Designing a minibinder against a bacterial protein phosphatase

The target is a protein phosphatase from Gammaproteobacteria, or possibly one domain of it.

Target sequence: MEHPFDYLELNTGTLMFTPCPGTKDASLSDSIGQLKAAGAAAVITLMPTHELEQNDVAHIGVICEELGLEWYQLPIEDDCAPEQAFETAFADDKTAILALLQAGKKVAIHCKGGSGRTGLVAAILMTQLGYDKTEAQALVQQLRPKTLCHPVHQSYFATFKG

Starting binder, 85 residues: NEDEERRARFRRIIRQLRQYQKAVHYSPRIQRFYRRLLVRIRALIRQMPPEQYPEAAAALREIREQVRDHPELARMIERIIRRLQ

The predicted pose of the binder on its target:
């Protein structure tokens, strides 16, 4: 069974937008294996641990480690702006994530559906790679038209400083 | 700055271990995962500057308590903590 994803090609590197591995037709292991086979060097999970548990995919980090993928968790509560848990994790992990993209690697990003929170963080990462906010938003919305439709995401992105 | 990058990698690994603190008690897969991550921590602390030792030791003492019923993991962590004293 296939796990869906879409590429967003950047000037250097690639983001892979994808819904939560293991919540579609493919198992968690098969989903991560398919992302790896498609070229992912890392997986960014935007779901808090309680949300991963609710979807029976809390062992996603274990599977990434077993398959040799870097795993980053940057948790954002669904329908909320990023809060302290995101800020702490992003401060720690931003440099490593950007280094992968700058080296031309592919990095998978997911939340539950692969759109709202996924698009927000993708746009944020793009601004850290030199895209202006309008350009980043437009490119992400071509793949995920509903990105930044949520007012709290719009407000967070508008004031994001890095 | 390589020291700050290593510190960030250390913190990420600690967050991963904390996430699985319940499952480590009953899952051999999670116990193997812990062992792999502790090997990575051991490598990181070899290059850790001493000003980072108190934070690192405190985090590792917390993890050691979580796995006290697994002597292999507890001994690995104890050896790492001793390097930070």
């Amino acid at each position: 069974m296939e796990h869906p994803f879409d590429y967003l090609e950047l000037n250097t590197g690639t983001l892979m937008f994808t819904p939560c591995p293991g919540t579609k037709d493919a198992s968690l292991s098969d989903s991560i294996g398919q992302l790896k086979a498609a070229g992912a060097a890392a997986v960014i999970t935007l779901m808090p641990t309680h949300e991963l548990e609710q979807n029976d995919v809390a062992h996603i980090g274990v599977i990434c480690e077993e398959l040799g993928l870097e795993w980053y968790q940057l948790p954002i509560e669904d329908d909320c702006a990023p809060e302290q848990a995101f800020e702490t994790a992003f401060a720690d992990d931003k440099t490593a994530i950007l280094a992968l993209l700058q080296a031309g690697k592919k990095v998978a990003i997911h939340c539950k559906g692969g759109s709202g929170r996924t698009g927000l963080v993708a746009a944020i990462l793009m601004t850290q790679l030199g895209y202006d906010k309008t350009e980043a938003q437009a490119l992400v919305q071509q793949l995920r038209p509903k990105t930044l439709c949520h007012p709290v995401h719009q407000s967070y992105f508008a004031t994001f400083k890095g | 700055n390589e020291d700050e990058e290593r510190r960030a990698r250390f913190r990420r690994i600690i967050r991963q271990l904390r996430q699985y603190q319940k499952a480590v008690h009953y899952s051999p897969r999670i116990q193997r995962f812990y062992r792999r991550l502790l090997v990575r921590i051991r490598a990181l602390i070899r290059q850790m500057p001493p000003e980072q030792y108190p934070e690192a030791a405190a985090a590792l003492r917390e993890i050691r308590e979580q796995v006290r019923d697994h002597p292999e993991l507890a001994r690995m962590i104890e050896r790492i903590i001793r390097r930070l004293q």

The site spans helices, loops and a strand. On the target, A58, H59, G61, V62 and W71 offer a packing surface, with acidic groups supplied by E65, E66, E70, D92 and D93. The binder meets it mainly through its first and third helices. Below, residues belong to the binder unless marked as the target's. Nothing here is measured; all structures and effects on binding are computed.

1. Should I prioritize R15→M with L37→I when choosing which binders to make? Prediction: No, expected binding falls sharply from the starting design. R15, in helix 1, lies against target A89 and forms salt bridges with target D92 and D93, while L37, in helix 3, only grazes target E65. The variant cannot be placed reliably. Losing the positive charge is a plausible cause, though the replacements are not tested separately.

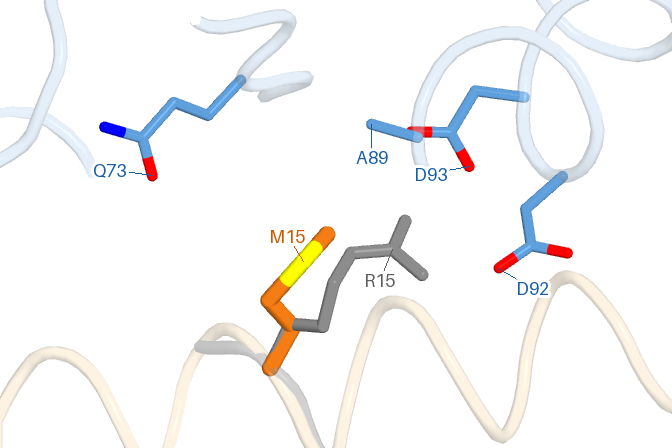
R15→M, overlaid on the earlier pose near target A89, D92 and D93, with the old side chain gray, the new one orange and target residues blue. In every panel, a dashed line is a polar contact in that particular model; some don't hold up in repeat predictions, and the text doesn't count them.

2. Is the variant with S27→D and R36→Y a stronger binder? Prediction: Yes, it is modelled as stronger and becomes the running best. In helix 3, R36 rests on target E65; tyrosine lies against both target E65 and E66 and hydrogen-bonds to the latter. R12 and R29 also gain hydrogen bonds, although Q19 and Y20 lose some packing. Loop position 27 makes no lasting contact either way. A broad ring with a polar tip may suit these glutamates, but either replacement could contribute.

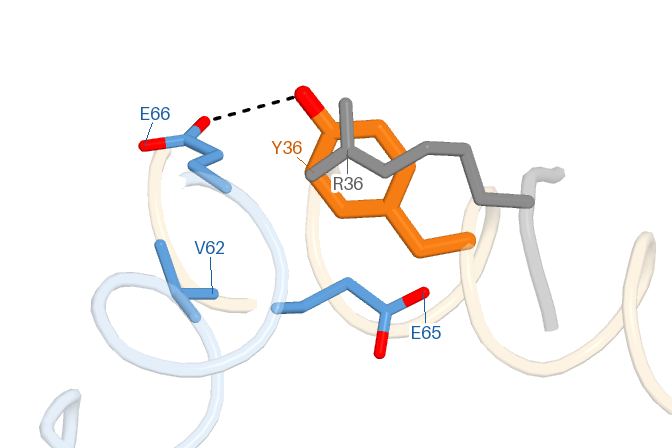
R36→Y beside target V62, E65 and E66.

3. Does R11→N with F33→M improve binding to the target? Prediction: No, computed binding is much worse. In helix 1, N11 trades a salt bridge with target D92 for a hydrogen bond. In helix 3, M33 keeps phenylalanine's contacts with target G61 and V62 but meets target E65 in place of W71. Both the lost charge and the lost aromatic packing may matter.

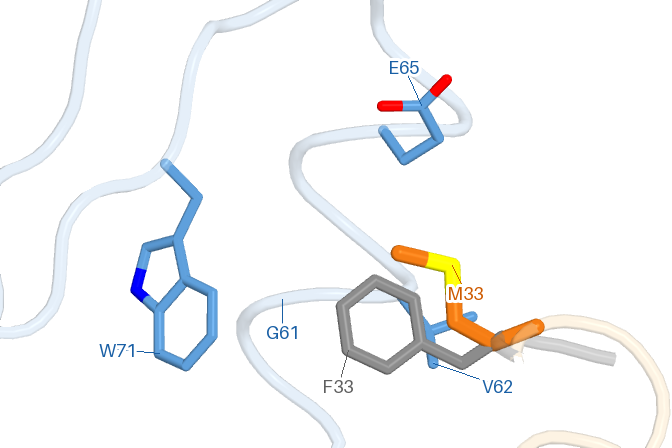
F33→M beside target G61, V62, E65 and W71.

4. Should I prioritize R15→Y with Q16→F? Prediction: No, predicted binding drops steeply. In the running best, R15 pairs with target D92 and D93, and its neighbor Q16 hydrogen-bonds to the backbone of target W71. No dependable pose emerges for the variant, perhaps because tyrosine lacks the charge and phenylalanine's side chain cannot make that bond.

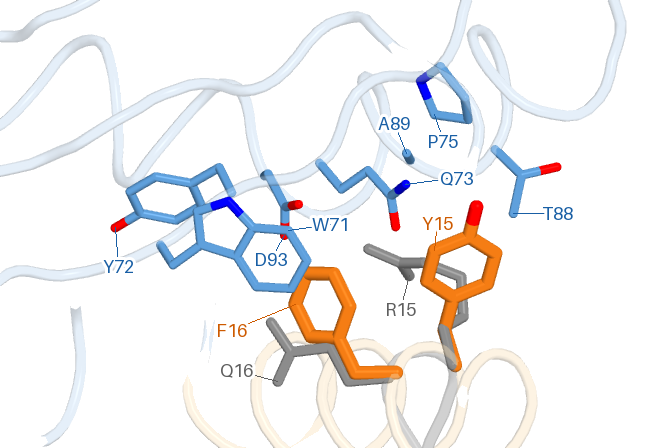
R15→Y and Q16→F, overlaid on the earlier pose near target W71, Y72, A89 and D93.

5. Is the variant with Y20→I and Y36→H a stronger binder? Prediction: No, it is modelled as far weaker. Loop residue Y20 nestles against target A58 and W71 and hydrogen-bonds to the backbone of the former; isoleucine holds no lasting contact. H36 merely brushes target E65, giving up tyrosine's bond to target E66. Both positions seem to benefit from tyrosine's reach and hydroxyl.

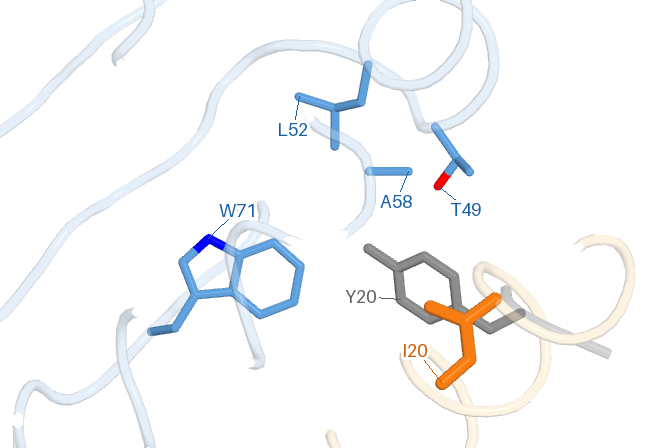
Y20→I beside target T49, L52, A58 and W71.

6. Does Q16→W with I30→Q improve binding? Prediction: No, expected binding is much worse. W16 still touches target W71 but loses the hydrogen bond to its backbone, as does R12, which also loses its salt bridge to target E70. In helix 3, position 30 shifts from target H59 to A58. The bulky tryptophan may disturb the polar contacts along the strand, though Q30 could share the blame.

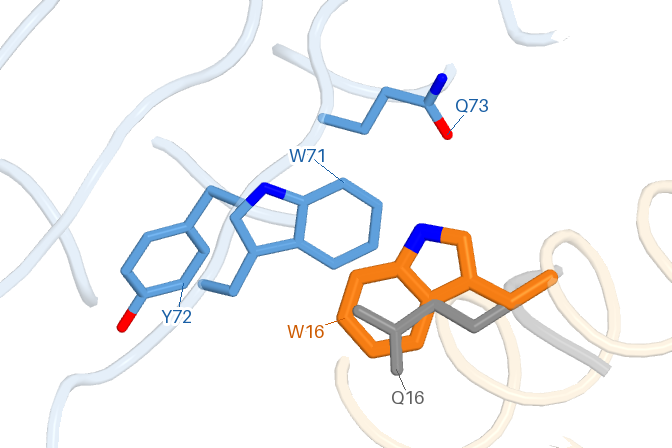
Q16→W beside target W71, Y72 and Q73.

7. Should I prioritize R32→E with Y36→R? Prediction: No, computed binding falls. R32, in helix 3, forms a salt bridge with target E66, whereas E32 makes no stable contact, as might be expected of like charges. The restored R36 pairs with target E66 instead, apparently without making up for the combined losses.

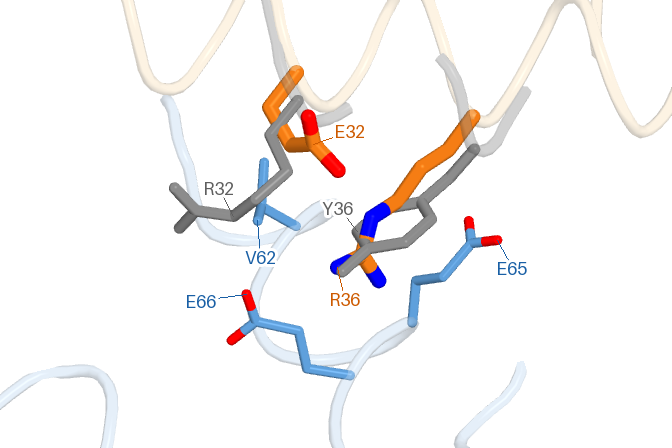
Y36→R and R32→E beside target V62, E65 and E66.

8. Is the variant with R32→E and R42→A a stronger binder? Prediction: No, it is predicted to be far weaker. The salt bridge to target E66 disappears again, along with hydrogen bonds from R12 and Y36. Position 42, also in helix 3, has no regular contact before or after. Both replacements make the binder less positive, which may reduce its attraction to this acidic site.

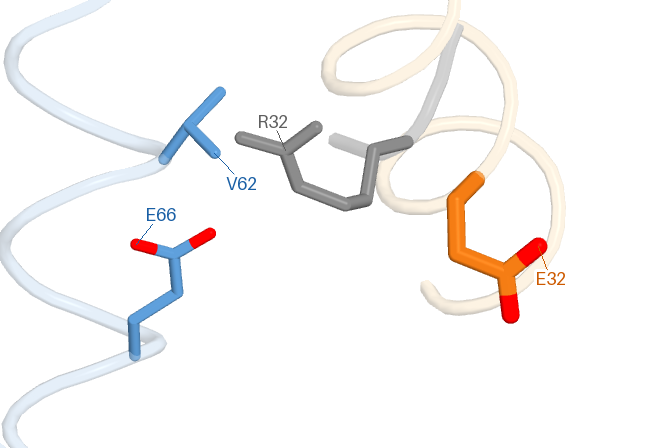
R32→E beside target V62 and E66.

9. Does Q16→N with F33→T improve binding? Prediction: No, modelled binding is much worse. Q16 bonds to the backbone of target W71, and F33 covers target G61, V62 and W71. The variant's placement is uncertain, but asparagine may be too short to keep the bond and threonine too small to cover the patch.

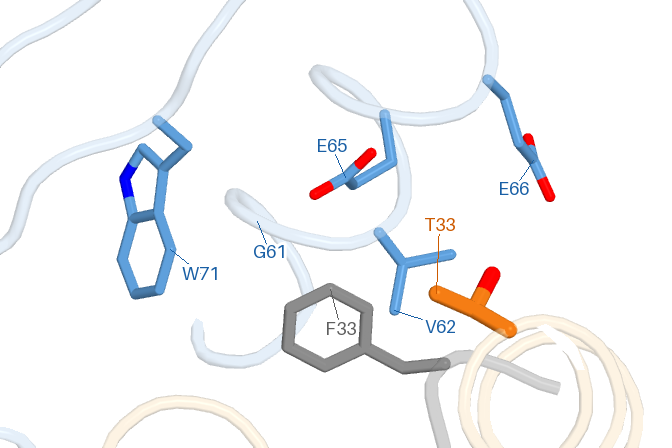
F33→T beside target G61, V62, E65 and W71.

10. Should I prioritize I30→V? Prediction: No, expected binding falls. Isoleucine leans on target H59, while valine, one carbon smaller, only skims target A58. Y36 also loses its hold on target E66. The extra carbon probably provides the reach needed to meet the target loop.

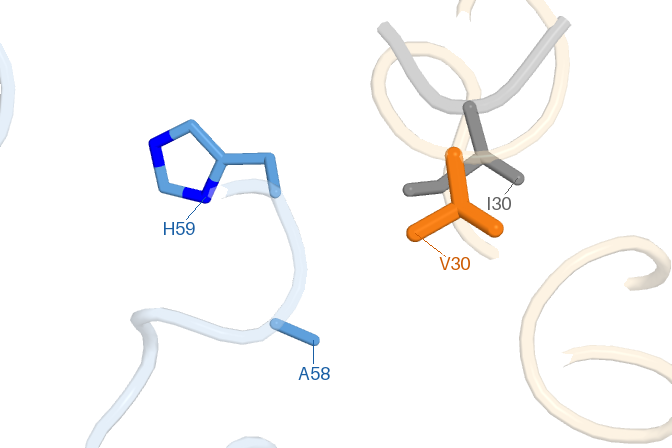
I30→V beside target A58 and H59.

11. Is the variant with A8→G and R12→L a stronger binder? Prediction: No, it is computed to be far weaker. In helix 1, A8 sits against target D92, while R12 bridges target E70 and D93, lies on target Y72 and bonds to the backbone of target W71. The variant has no trustworthy pose. Leucine cannot supply those polar links, and glycine may loosen the helix.

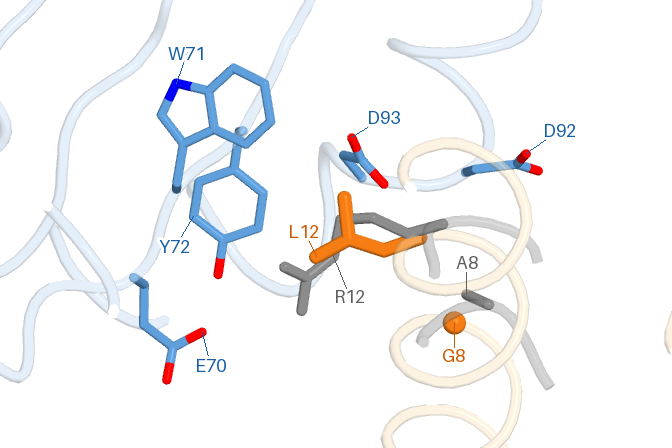
R12→L and A8→G beside target E70, W71, Y72, D92 and D93.

12. Does Q19→A improve binding? Prediction: Yes, modelled binding improves, and this becomes the running best. Q19, at the end of helix 1, hydrogen-bonds to target T49, which alanine hardly reaches. The contacts do not explain the gain. Possibly alanine's preference for helices outweighs a bond that competes with water.

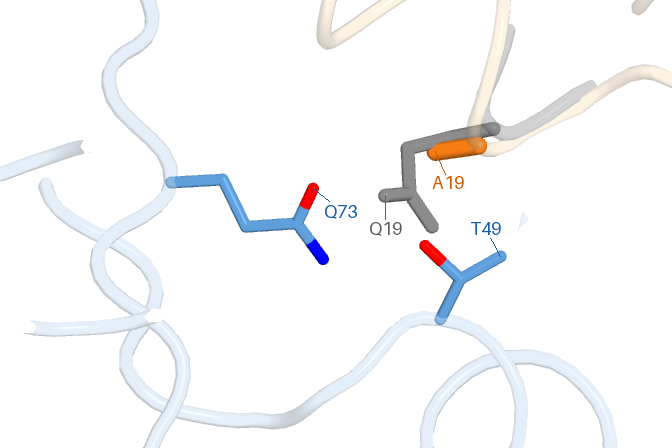
Q19→A beside target T49 and Q73.

13. Should I prioritize R7→L? Prediction: There is no particular reason to, as predicted binding is about the same. Neither side chain at this helix 1 position engages the target, which suggests that not every arginine matters equally. I30 loses its contact with target H59, at no evident cost here. The running best keeps R7.

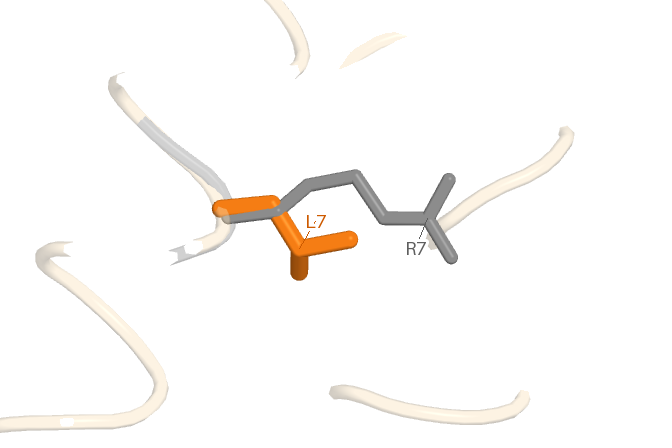
R7→L, with no target residue near enough to draw.

14. Is the I30→V variant a stronger binder now that A19 is present? Prediction: No, it is again modelled as weaker. The contact with target H59 goes, and valine finds no steady substitute. The repeat supports isoleucine here, though round 13 suggests that this contact is not the whole explanation.

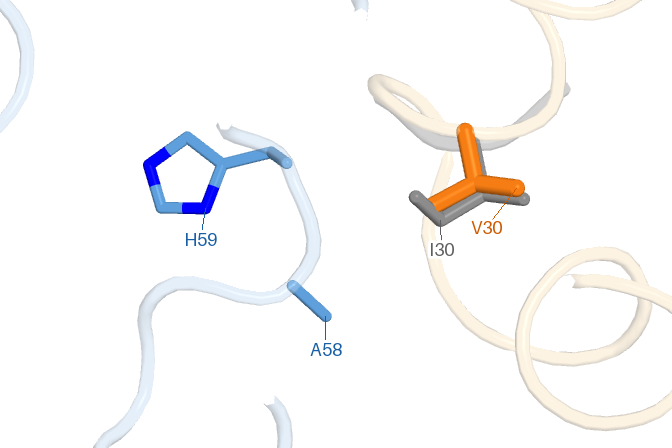
I30→V near target A58 and H59.

15. Does E5→V with R32→N improve binding? Prediction: No, it makes computed binding worse. E5, in helix 1, touches target T95, and R32 lies on target V62 while pairing with target E66. Neither new residue keeps those contacts, and R12 and Y36 lose polar links too. This fits a preference for arginine at 32, although that position is never changed alone.

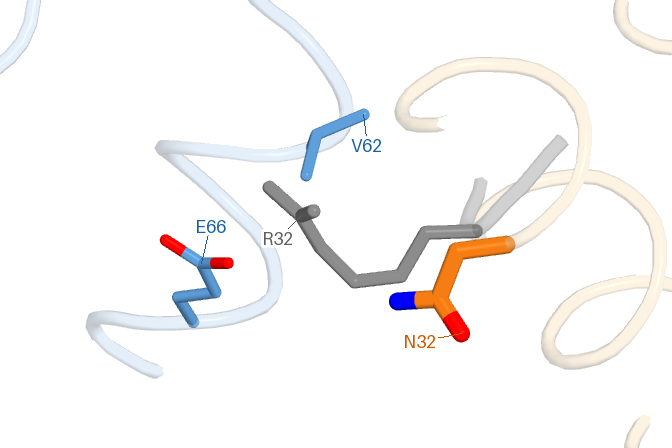
R32→N beside target V62 and E66.

16. Should I prioritize Q21→P with Q66→L? Prediction: Yes, expected binding rises, and both replacements join the running best. Position 21 is in a loop and position 66 in helix 4, and neither has a lasting target contact before or after. Y20 even loses its packing against target W71, so contacts leave the gain unexplained. Proline might stiffen the loop, or leucine might stabilize the fold.

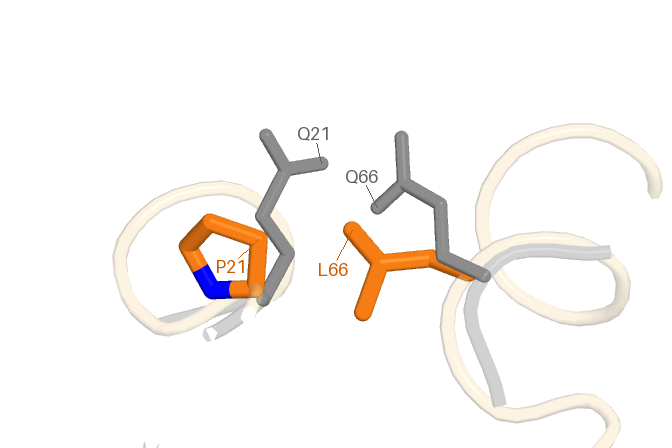
Q21→P and Q66→L, with no target residue near enough to draw.

17. Is the Y36→N variant a stronger binder? Prediction: No, it is predicted to be far weaker. Tyrosine spans target V62, E65 and E66 and hydrogen-bonds to the last, whereas asparagine scarcely reaches target E65. This lone replacement suggests that polarity is not enough without tyrosine's length and flat surface, consistent with the histidine and arginine variants.

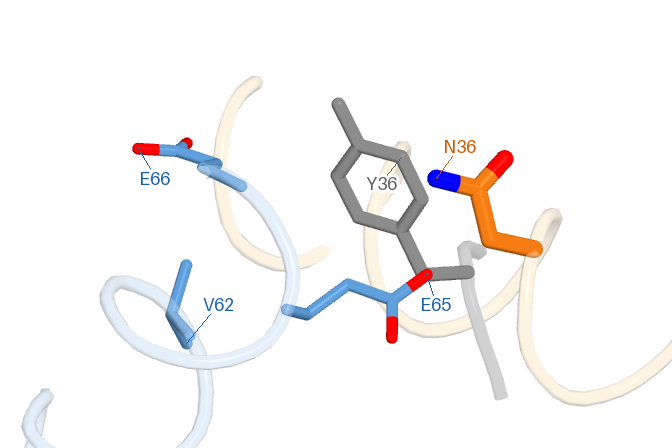
Y36→N beside target V62, E65 and E66.

The best design overall comes from round 16. It carries Q19→A, Q21→P, S27→D, R36→Y and Q66→L, has a confidently modelled interface, and is predicted to bind far better than the starting design.

Final sequence: NEDEERRARFRRIIRQLRAYPKAVHYDPRIQRFYRYLLVRIRALIRQMPPEQYPEAAAALREIRELVRDHPELARMIERIIRRLQ

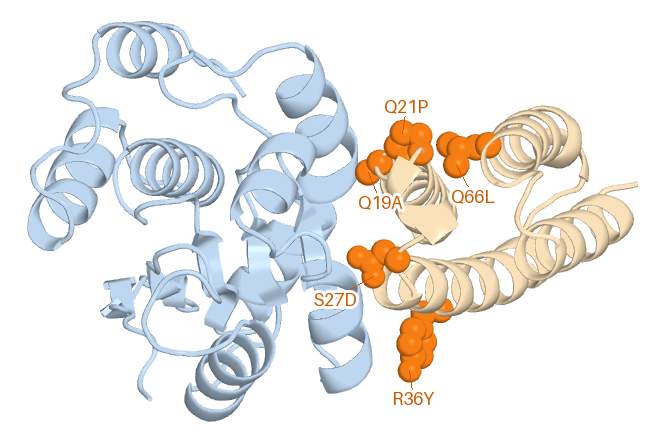
The whole final complex, with the target pale blue, the binder pale orange and the side chains that differ from the start as orange spheres.

The predictions favor a binder that meets this target's acidic groups with arginines. R11, R12 and R15 together engage target E70, D92 and D93, while R32 and R40 engage target E65, E66 and E70. Position 16 appears to need a slender polar side chain long enough to reach the backbone of target W71, as glutamine does. For packing, the favored residues are tyrosines at 20 and 36, which also make hydrogen bonds, phenylalanine at 33 and isoleucine at 30. Single replacements support Y36, I30 and the small A19; the other preferences rest on paired replacements or modelled contacts alone.

The predictions argue against removing the salt-bridging arginines, placing an acid opposite target E66, shrinking the packing residues, or making position 16 shorter or aromatic. They favor keeping D27, P21 and L66, which make no steady contact with the target and whose individual contributions remain unknown.